Side-chain replacements in a minibinder against the antirestriction protein ArdA

The binder covers a patch of ArdA, from Lactobacillales, made of exposed strands together with an adjoining helix and loop. Aromatic and aliphatic side chains offer packing surfaces here, and acidic ones lie among and beside them. The structures and binding outcomes described below all come from computation, and none has been measured.

Target sequence: MDNTIQVYVTNLSRFEYDGLIIAAWFTLPVSLDELREKLQLETDESYEIEDWEAPFRLTDDGDILTLNRLALLIEENCHYDLFPYLDELIDLDVFESHEDGLKRLNHFEHFEEKPTDPDILEDTFELSDGTYFTI

Starting minibinder, 67 residues: MTDKQRRTLRIYLRFIVRWARRQGRKVNLEEIRAHVARGFPEIPPLTIEEIREVVEELEAELDRAAQ

Structure prediction before any mutation:
Amino acid sequence: MDNTIQVYVTNLSRFEYDGLIIAAWFTLPVSLDELREKLQLETDESYEIEDWEAPFRLTDDGDILTLNRLALLIEENCHYDLFPYLDELIDLDVFESHEDGLKRLNHFEHFEEKPTDPDILEDTFELSDGTYFTI
Amino acid sequence: MTDKQRRTLRIYLRFIVRWARRQGRKVNLEEIRAHVARGFPEIPPLTIEEIREVVEELEAELDRAAQ
């Protein structure tokens, strides 16, 4: 499973002024210096994220710095097999955000069948695919 | 061509169409093919008809967005 965030970013200002298309894919995290160099971005120029690939959906409020933080959290997380469930768990209000989920995911377990231990079952949620997620 | 390459190409063509519309010009399909060949040497050359189909879709999208 690919557990990276990749973004396609353009120099928006250069397009708006000159019609020049300066764009690239970046694997996050990326330094702002590298991003500016690759996009030929001057200090007063803006970039725009045009597309992305990630192991979960990205919200429309992401900027490079915010997405870099998510990418670092992905690198630190050892439960990559739970990433497909992150969006559903946010929708169920188990997590407040992707950042919240990535910080807390290591404390959770996923079961294909309903747990039999009553203590585990007490804290267990059924997911849409018929599997179980325990807080 | 991968799904990622296809999406990237479509975004690239969208920029070309947006600029032509801003300039009040019709897109030149041969010019677009040349730009694509230079910008995406890793994909097979597109036919003019393939480019026309994508450009027409993009123009329709941009017309709807202008409403």
């Amino acid at each position: 499973m690919d557990n990276t965030i990749q973004v396609y970013v353009t120099n928006l200002s250069r397009f708006e002024y000159d019609g020049l298309i300066i764009a690239a894919w970046f694997t996050l995290p990326v330094s702002l210096d590298e991003l500016r160099e690759k996009l030929q971005l001057e200090t007063d120029e803006s970039y725009e994220i045009e597309d992305w690939e990630a192991p979960f959906r990205l919200t429309d409020d992401g900027d490079i710095l915010t997405l870099n933080r998510l990418a670092l959290l992905i690198e630190e997380n050892c439960h990559y097999d739970l990433f497909p469930y992150l969006d559903e768990l946010i929708d169920l209000d188990v997590f407040e955000s992707h950042e919240d989920g990535l910080k807390r995911l290591n404390h959770f377990e996923h079961f294909e069948e309903k747990p039999t231990d009553p203590d585990i079952l007490e804290d267990t949620f059924e997911l849409s695919d018929g599997t179980y997620f325990t807080i | 061509m991968t799904d990622k390459q296809r999406r990237t190409l479509r975004i690239y063509l969208r920029f070309i169409v947006r600029w032509a519309r801003r300039q009040g010009r019709k897109v030149n399909l041969e010019e677009i093919r040349a730009h694509v060949a230079r910008g995406f040497p890793e994909i097979p050359p597109l036919t003019i008809e393939e480019i026309r189909e994508v450009v027409e879709e993009l123009e329709a999208e941009l017309d709807r967005a202008a409403q």

On the target, the strands present Q6, Y8, T10, W25 and the acidic group E50, D51 and E53. The helix contributes F15, E16 and D18, with G19 and I21 in the loop after it. The starting binder lays its first helix across this surface. Binder K4, R7, T8 and I11 face the strands, Y12 touches the loop, and R18, W19 and R22 reach the target helix. Both chains have an F15, and the two rings pack together. Each mutant is compared with its parent, the best design up to that point.

1. I11K has a large negative predicted effect. In the parent, binder I11 sits in the first helix and packs against target Y8, E50 and D51. A lysine might seem a good match for those acids, but the mutant cannot be placed on the target with confidence. The likely reading is that this spot calls for compact nonpolar packing against the tyrosine ring and the carbon atoms of the acidic residues.

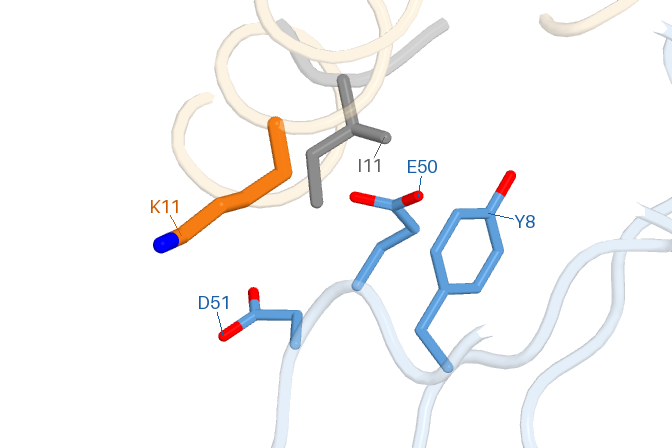
Binder replacement I11K, with the old side chain in gray, the new one in orange, and target Y8, E50 and D51 in blue. Only one of the repeated predictions is pictured each time, with dashes for its possible hydrogen bonds; the discussion ignores those that don't recur across predictions.

2. With W19R, predicted affinity is much lower. Binder W19, late in the first helix, rests on target F15, D18 and G19. Glycine has no side chain, so a broad ring can lie close to the backbone there. Arginine could in principle pair with target D18, but no reliable complex emerges, which suggests that the flat surface of the indole is what matters.

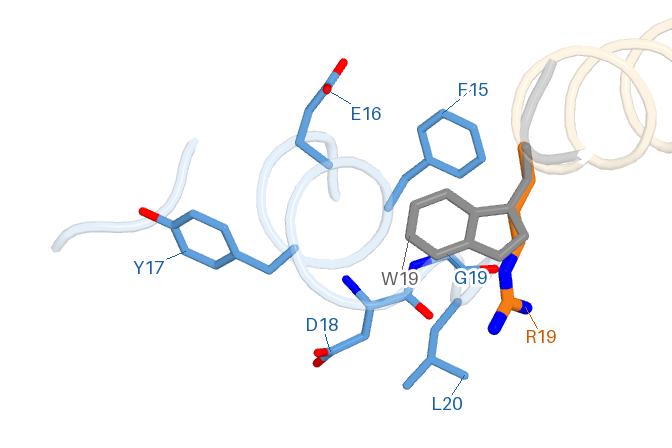
W19R, with the mutant laid onto the parent's pose, beside target F15, E16, Y17, D18, G19 and L20.

3. The T8S mutant is predicted to bind far more weakly. From the first helix, binder T8 packs against target Y8 and hydrogen-bonds to target W25. Serine retains the hydroxyl and lacks only a methyl group, though its own contacts are uncertain. By inference, a hydroxyl alone is not enough, and the methyl either supplies packing or holds the hydroxyl in position.

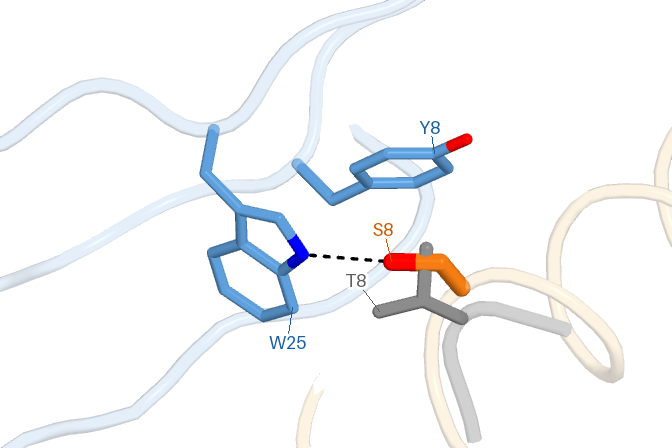
T8S on the binder, shown with target Y8 and W25.

4. F15V in the binder lowers predicted affinity. The parent's phenylalanine, midway along the first helix, touches target T10, F15, I21 and E50, so a single ring links the strands, helix and loop of the site. The model gives no dependable placement for the mutant. Valine is also hydrophobic, but is probably too short to span these residues.

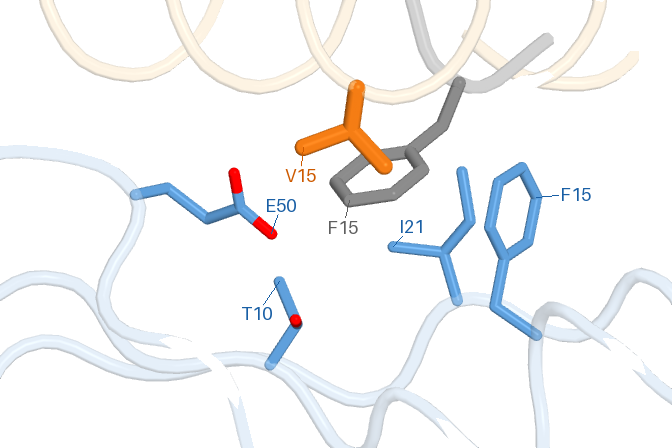
Binder F15V among target T10, F15, I21 and E50.

5. For R7A, the predicted effect is strongly negative. Binder R7, early in the first helix, forms salt bridges with D51 and E53 on a target strand. Alanine suits a helix well but has neither the charge nor the reach to pair with them. Loss of that pairing plausibly explains why the binder no longer settles into a clear position.

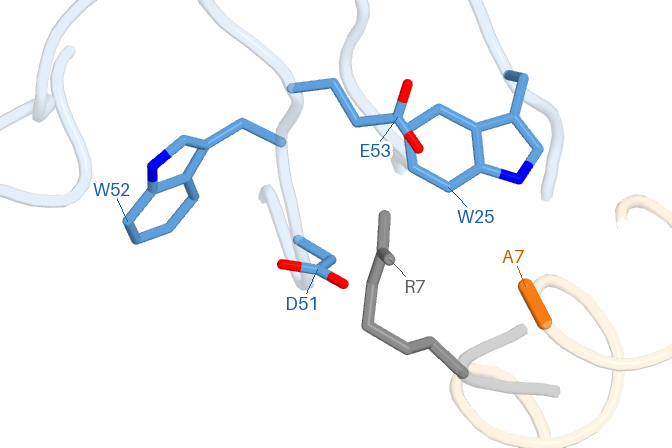
R7A on the binder, opposite target W25, D51, W52 and E53.

6. Predicted affinity falls sharply with R18G. In the parent, binder R18 both packs against target F15 and makes a salt bridge with target E16. Glycine has no side chain for either job, and it also tends to destabilize helices. The mutant's binding mode is unresolved, and the cost of lost contacts cannot be separated from that of a looser first helix.

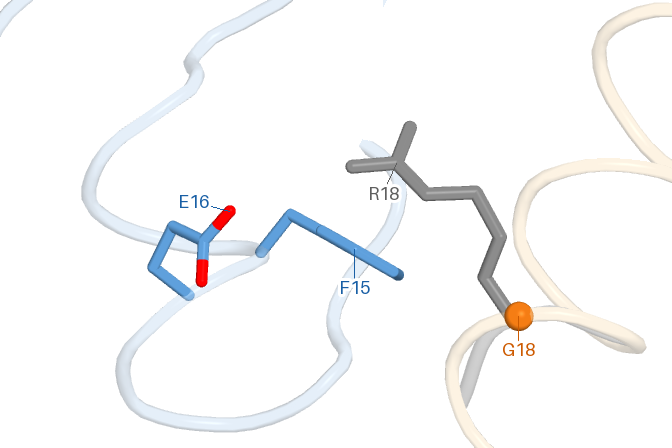
R18G, with the mutant superimposed on the parent's pose, next to target F15 and E16.

7. R22N is predicted to bind more weakly than the parent. Binder R22, a helical turn beyond R18, forms a salt bridge with target E16 and a hydrogen bond to that residue's backbone. No trustworthy contacts can be assigned to the asparagine. It can donate hydrogen bonds, but it is neutral and much shorter, so it probably cannot hold this end of the site as arginine does.

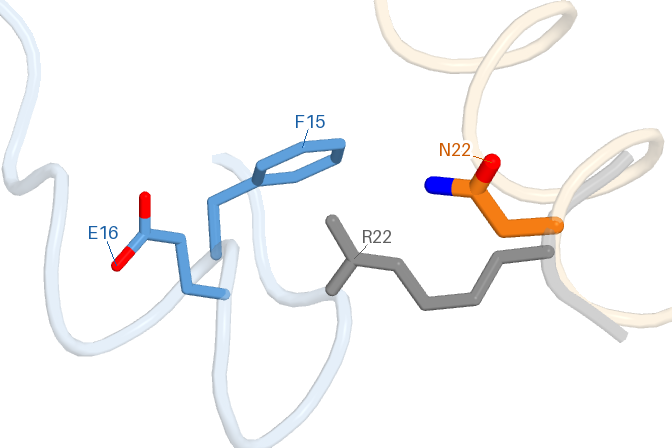
Binder R22N alongside target F15 and E16.

8. R7K gives much lower predicted affinity. Lysine preserves the positive charge that binder R7 directs at target D51 and E53, yet the complex becomes uncertain, as it does with alanine. Charge alone therefore seems insufficient. Arginine's flat guanidinium group reaches slightly farther and donates hydrogen bonds in several directions, which may let it engage both carboxylates together.

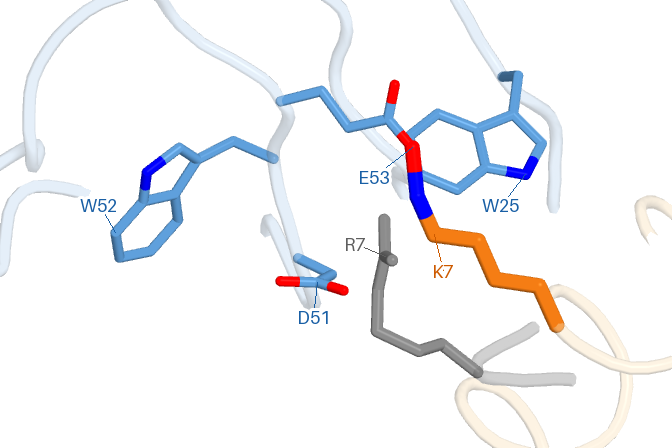
The binder's R7K replacement with target W25, D51, W52 and E53.

9. The predicted effect of T8I is large and negative. Isoleucine is branched like binder T8 and could offer packing to target Y8, but it is bulkier and has no hydroxyl for the hydrogen bond to target W25. Where the mutant would sit is unclear. Taken with the serine result, this suggests that the position needs threonine's particular combination of small size, methyl and hydroxyl.

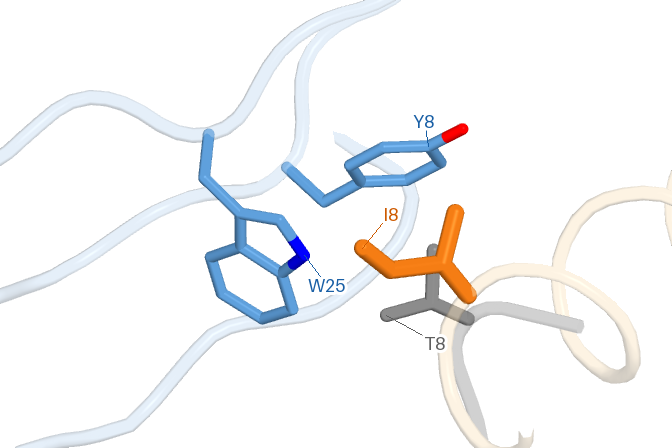
Binder T8I beside target Y8 and W25.

10. W19S is expected to bind far more weakly. A small polar serine cannot cover the area that binder W19 occupies on target F15, D18 and G19, and the prediction offers no convincing alternative arrangement. Both a long charged residue and a short neutral one fare badly here, which supports the idea that broad ring packing anchors this part of the helix.

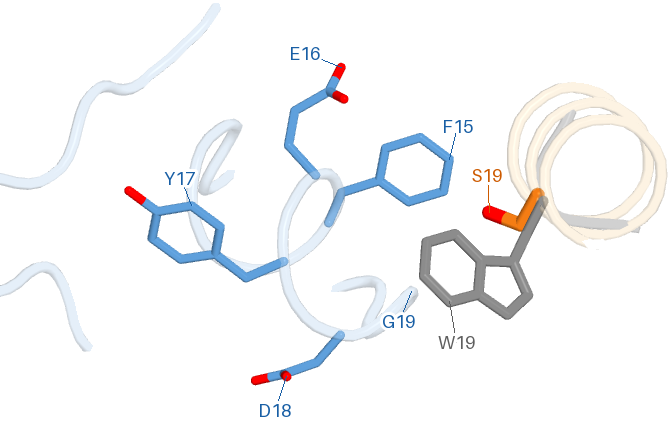
W19S, with the mutant overlaid on the parent's pose, near target F15, E16, Y17, D18 and G19.

11. With I11Y, predicted affinity drops steeply. Tyrosine puts a large ring where binder I11 fits against target Y8, E50 and D51. Stacking on target Y8 is conceivable, but the mutant has no well-defined bound state to support it. Together with the lysine result, this points to a confined space that suits a compact aliphatic side chain.

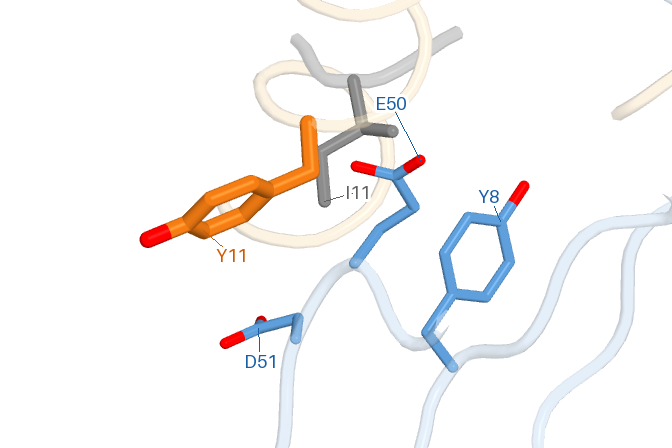
I11Y on the binder, facing target Y8, E50 and D51.

12. R7Q has a strongly negative predicted effect. Glutamine can donate hydrogen bonds, but it cannot reproduce the salt bridges from binder R7 to target D51 and E53, and the modelled interface is unreliable. Alanine, lysine and glutamine all fall well short, so arginine's charge and shape appear to be needed together. The starting design remains the parent.

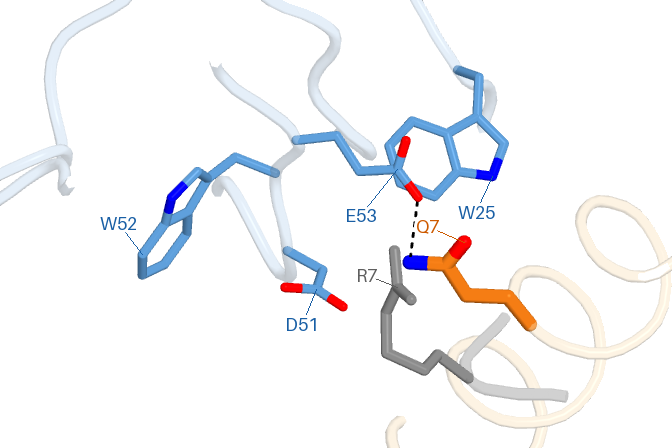
Binder R7Q in view of target W25, D51, W52 and E53.

13. H35E is predicted to bind much more tightly. Binder position 35 lies in the second helix, and neither histidine nor glutamate makes a lasting contact with the target, so the contacts do not explain the gain. One possibility is that glutamate, which generally favors helices more than histidine does, steadies the fold that presents the first helix. H35E is carried forward, and this mutant becomes the parent.

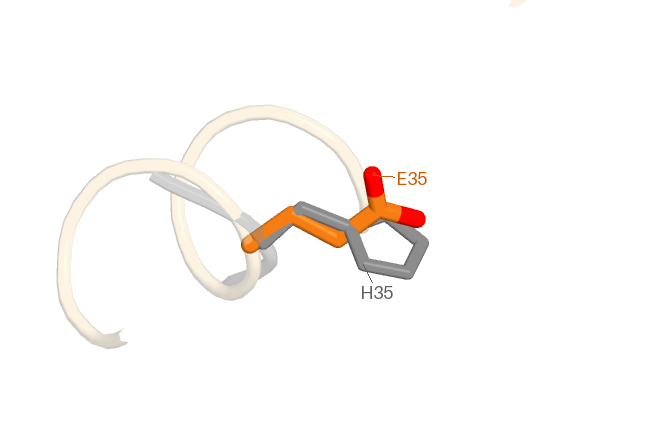
H35E on the binder, with no target residue near enough to be drawn.

14. On the new parent, K4H makes predicted affinity much lower. Binder K4, near the start of the first helix, hydrogen-bonds to target Q6, packs against target W25 and E53, and forms a salt bridge with that glutamate. The histidine mutant cannot be positioned reliably. Its shorter, mostly neutral side chain probably cannot lie along the tryptophan and still reach the polar partners.

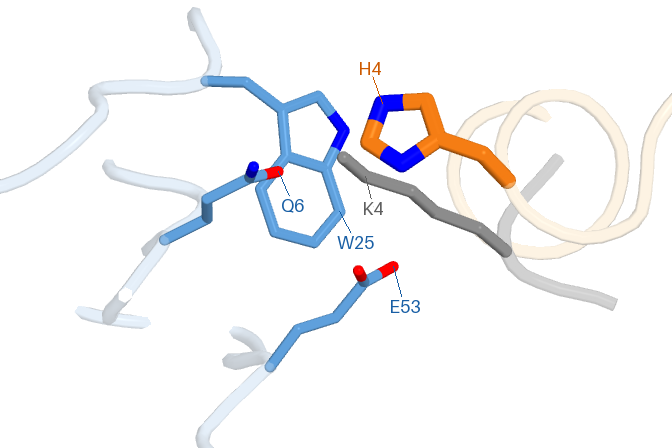
Binder K4H with target Q6, W25 and E53.

15. The K4D mutant is predicted to bind far more weakly. Binder D4 has none of the lysine's contacts with target Q6, W25 and E53. The binder adopts a different pose, in which the aspartate packs against target K103 and forms a salt bridge with it. A short acidic residue presumably fits poorly beside target W25 and E53. A new salt bridge is thus no sign of improvement when it comes with a shift in the whole binding mode.

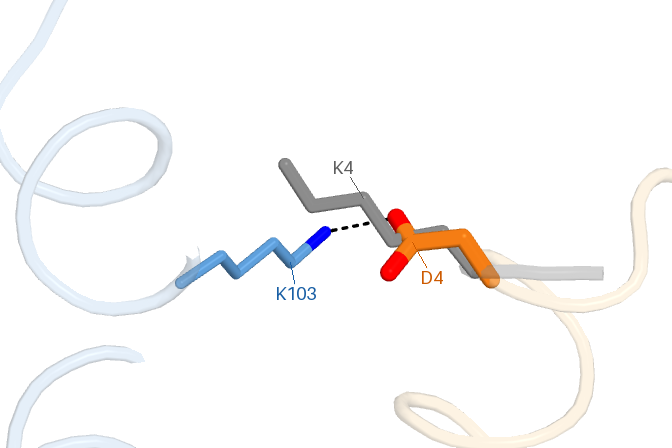
K4D, with the parent binder laid onto the new pose, beside target K103.

16. For I16F, the predicted effect is negative. Binder I16, in the first helix, only grazes target I21, whereas the phenylalanine packs against it. That added contact does not account for the decline. The larger ring may crowd its neighbors, since binder Y12 and F15 already lean on the same target residue, or it may disturb the binder's own packing. Isoleucine stays.

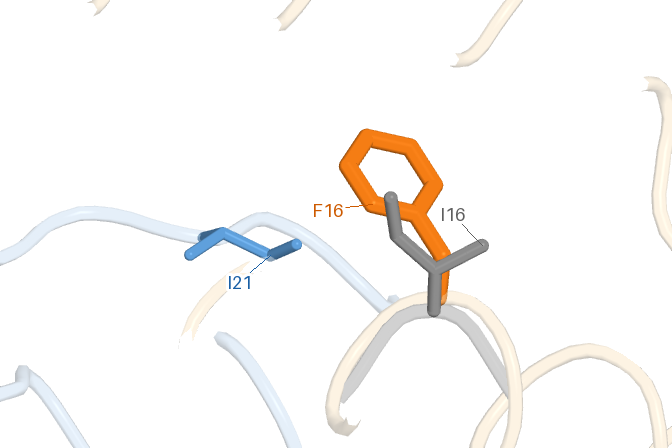
The binder's I16F replacement next to target I21.

17. With F40Q, predicted affinity is higher. Binder F40 sits in a loop and has no persistent contact with the target. Glutamine there packs against target Y8 and hydrogen-bonds both to that residue and to the backbone of target A23. Its amide can donate and accept hydrogen bonds, which suits a tyrosine and an exposed stretch of strand backbone. Elsewhere, binder K4 loses its salt bridge with target E53, but the new attachment outside the first helix apparently outweighs this. F40Q is kept.

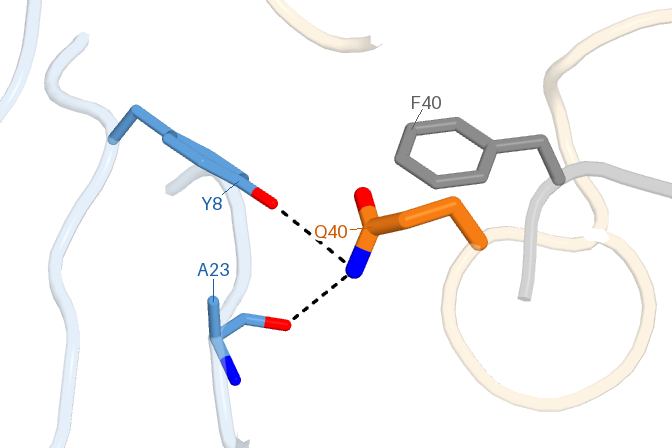
F40Q, with the parent binder laid onto the new pose, near target Y8 and A23.

The best design overall is H35E+F40Q. Its predicted affinity is far higher than that of the starting design, and its interface is modelled with confidence.

Final sequence: MTDKQRRTLRIYLRFIVRWARRQGRKVNLEEIRAEVARGQPEIPPLTIEEIREVVEELEAELDRAAQ

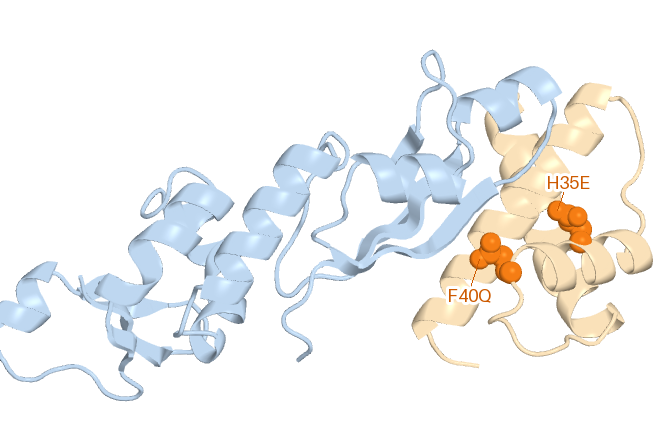
The whole final complex, with the target in pale blue, the binder in pale orange, and the side chains changed by H35E+F40Q as orange spheres.

For this face of ArdA, the predictions favor a helix with a hydrophobic middle and basic residues toward both ends. In the middle, they favor a compact isoleucine at binder position 11 against target Y8, E50 and D51, a phenylalanine at 15 spanning target T10, F15, I21 and E50, and a tryptophan at 19 over target F15, D18 and G19. Threonine at binder position 8 combines packing on target Y8 with a hydrogen bond to target W25. Binder Y12 and I16 both rest on target I21 in the final model, although Y12 is untested.

Toward the ends, the favored side chains are long and positive: arginine specifically at binder position 7 for target D51 and E53, and arginines at 18 and 22 for target E16. Binder K4 keeps its hydrogen bond to target Q6 and its packing on target W25 and E53 even without the salt bridge. Beyond the first helix, the predictions favor glutamine at binder position 40, reaching target Y8 and A23, and glutamate at 35, whose benefit is presumably indirect.

The predictions disfavor shrinking the binder's aromatic anchors, putting a positive charge at 11 or 19, placing large rings at 11 or 16, and trading the basic residues for shorter or acidic ones. Even the conservative replacements R7K and T8S carry a large predicted cost, so exact side-chain shape appears to matter here along with chemical class.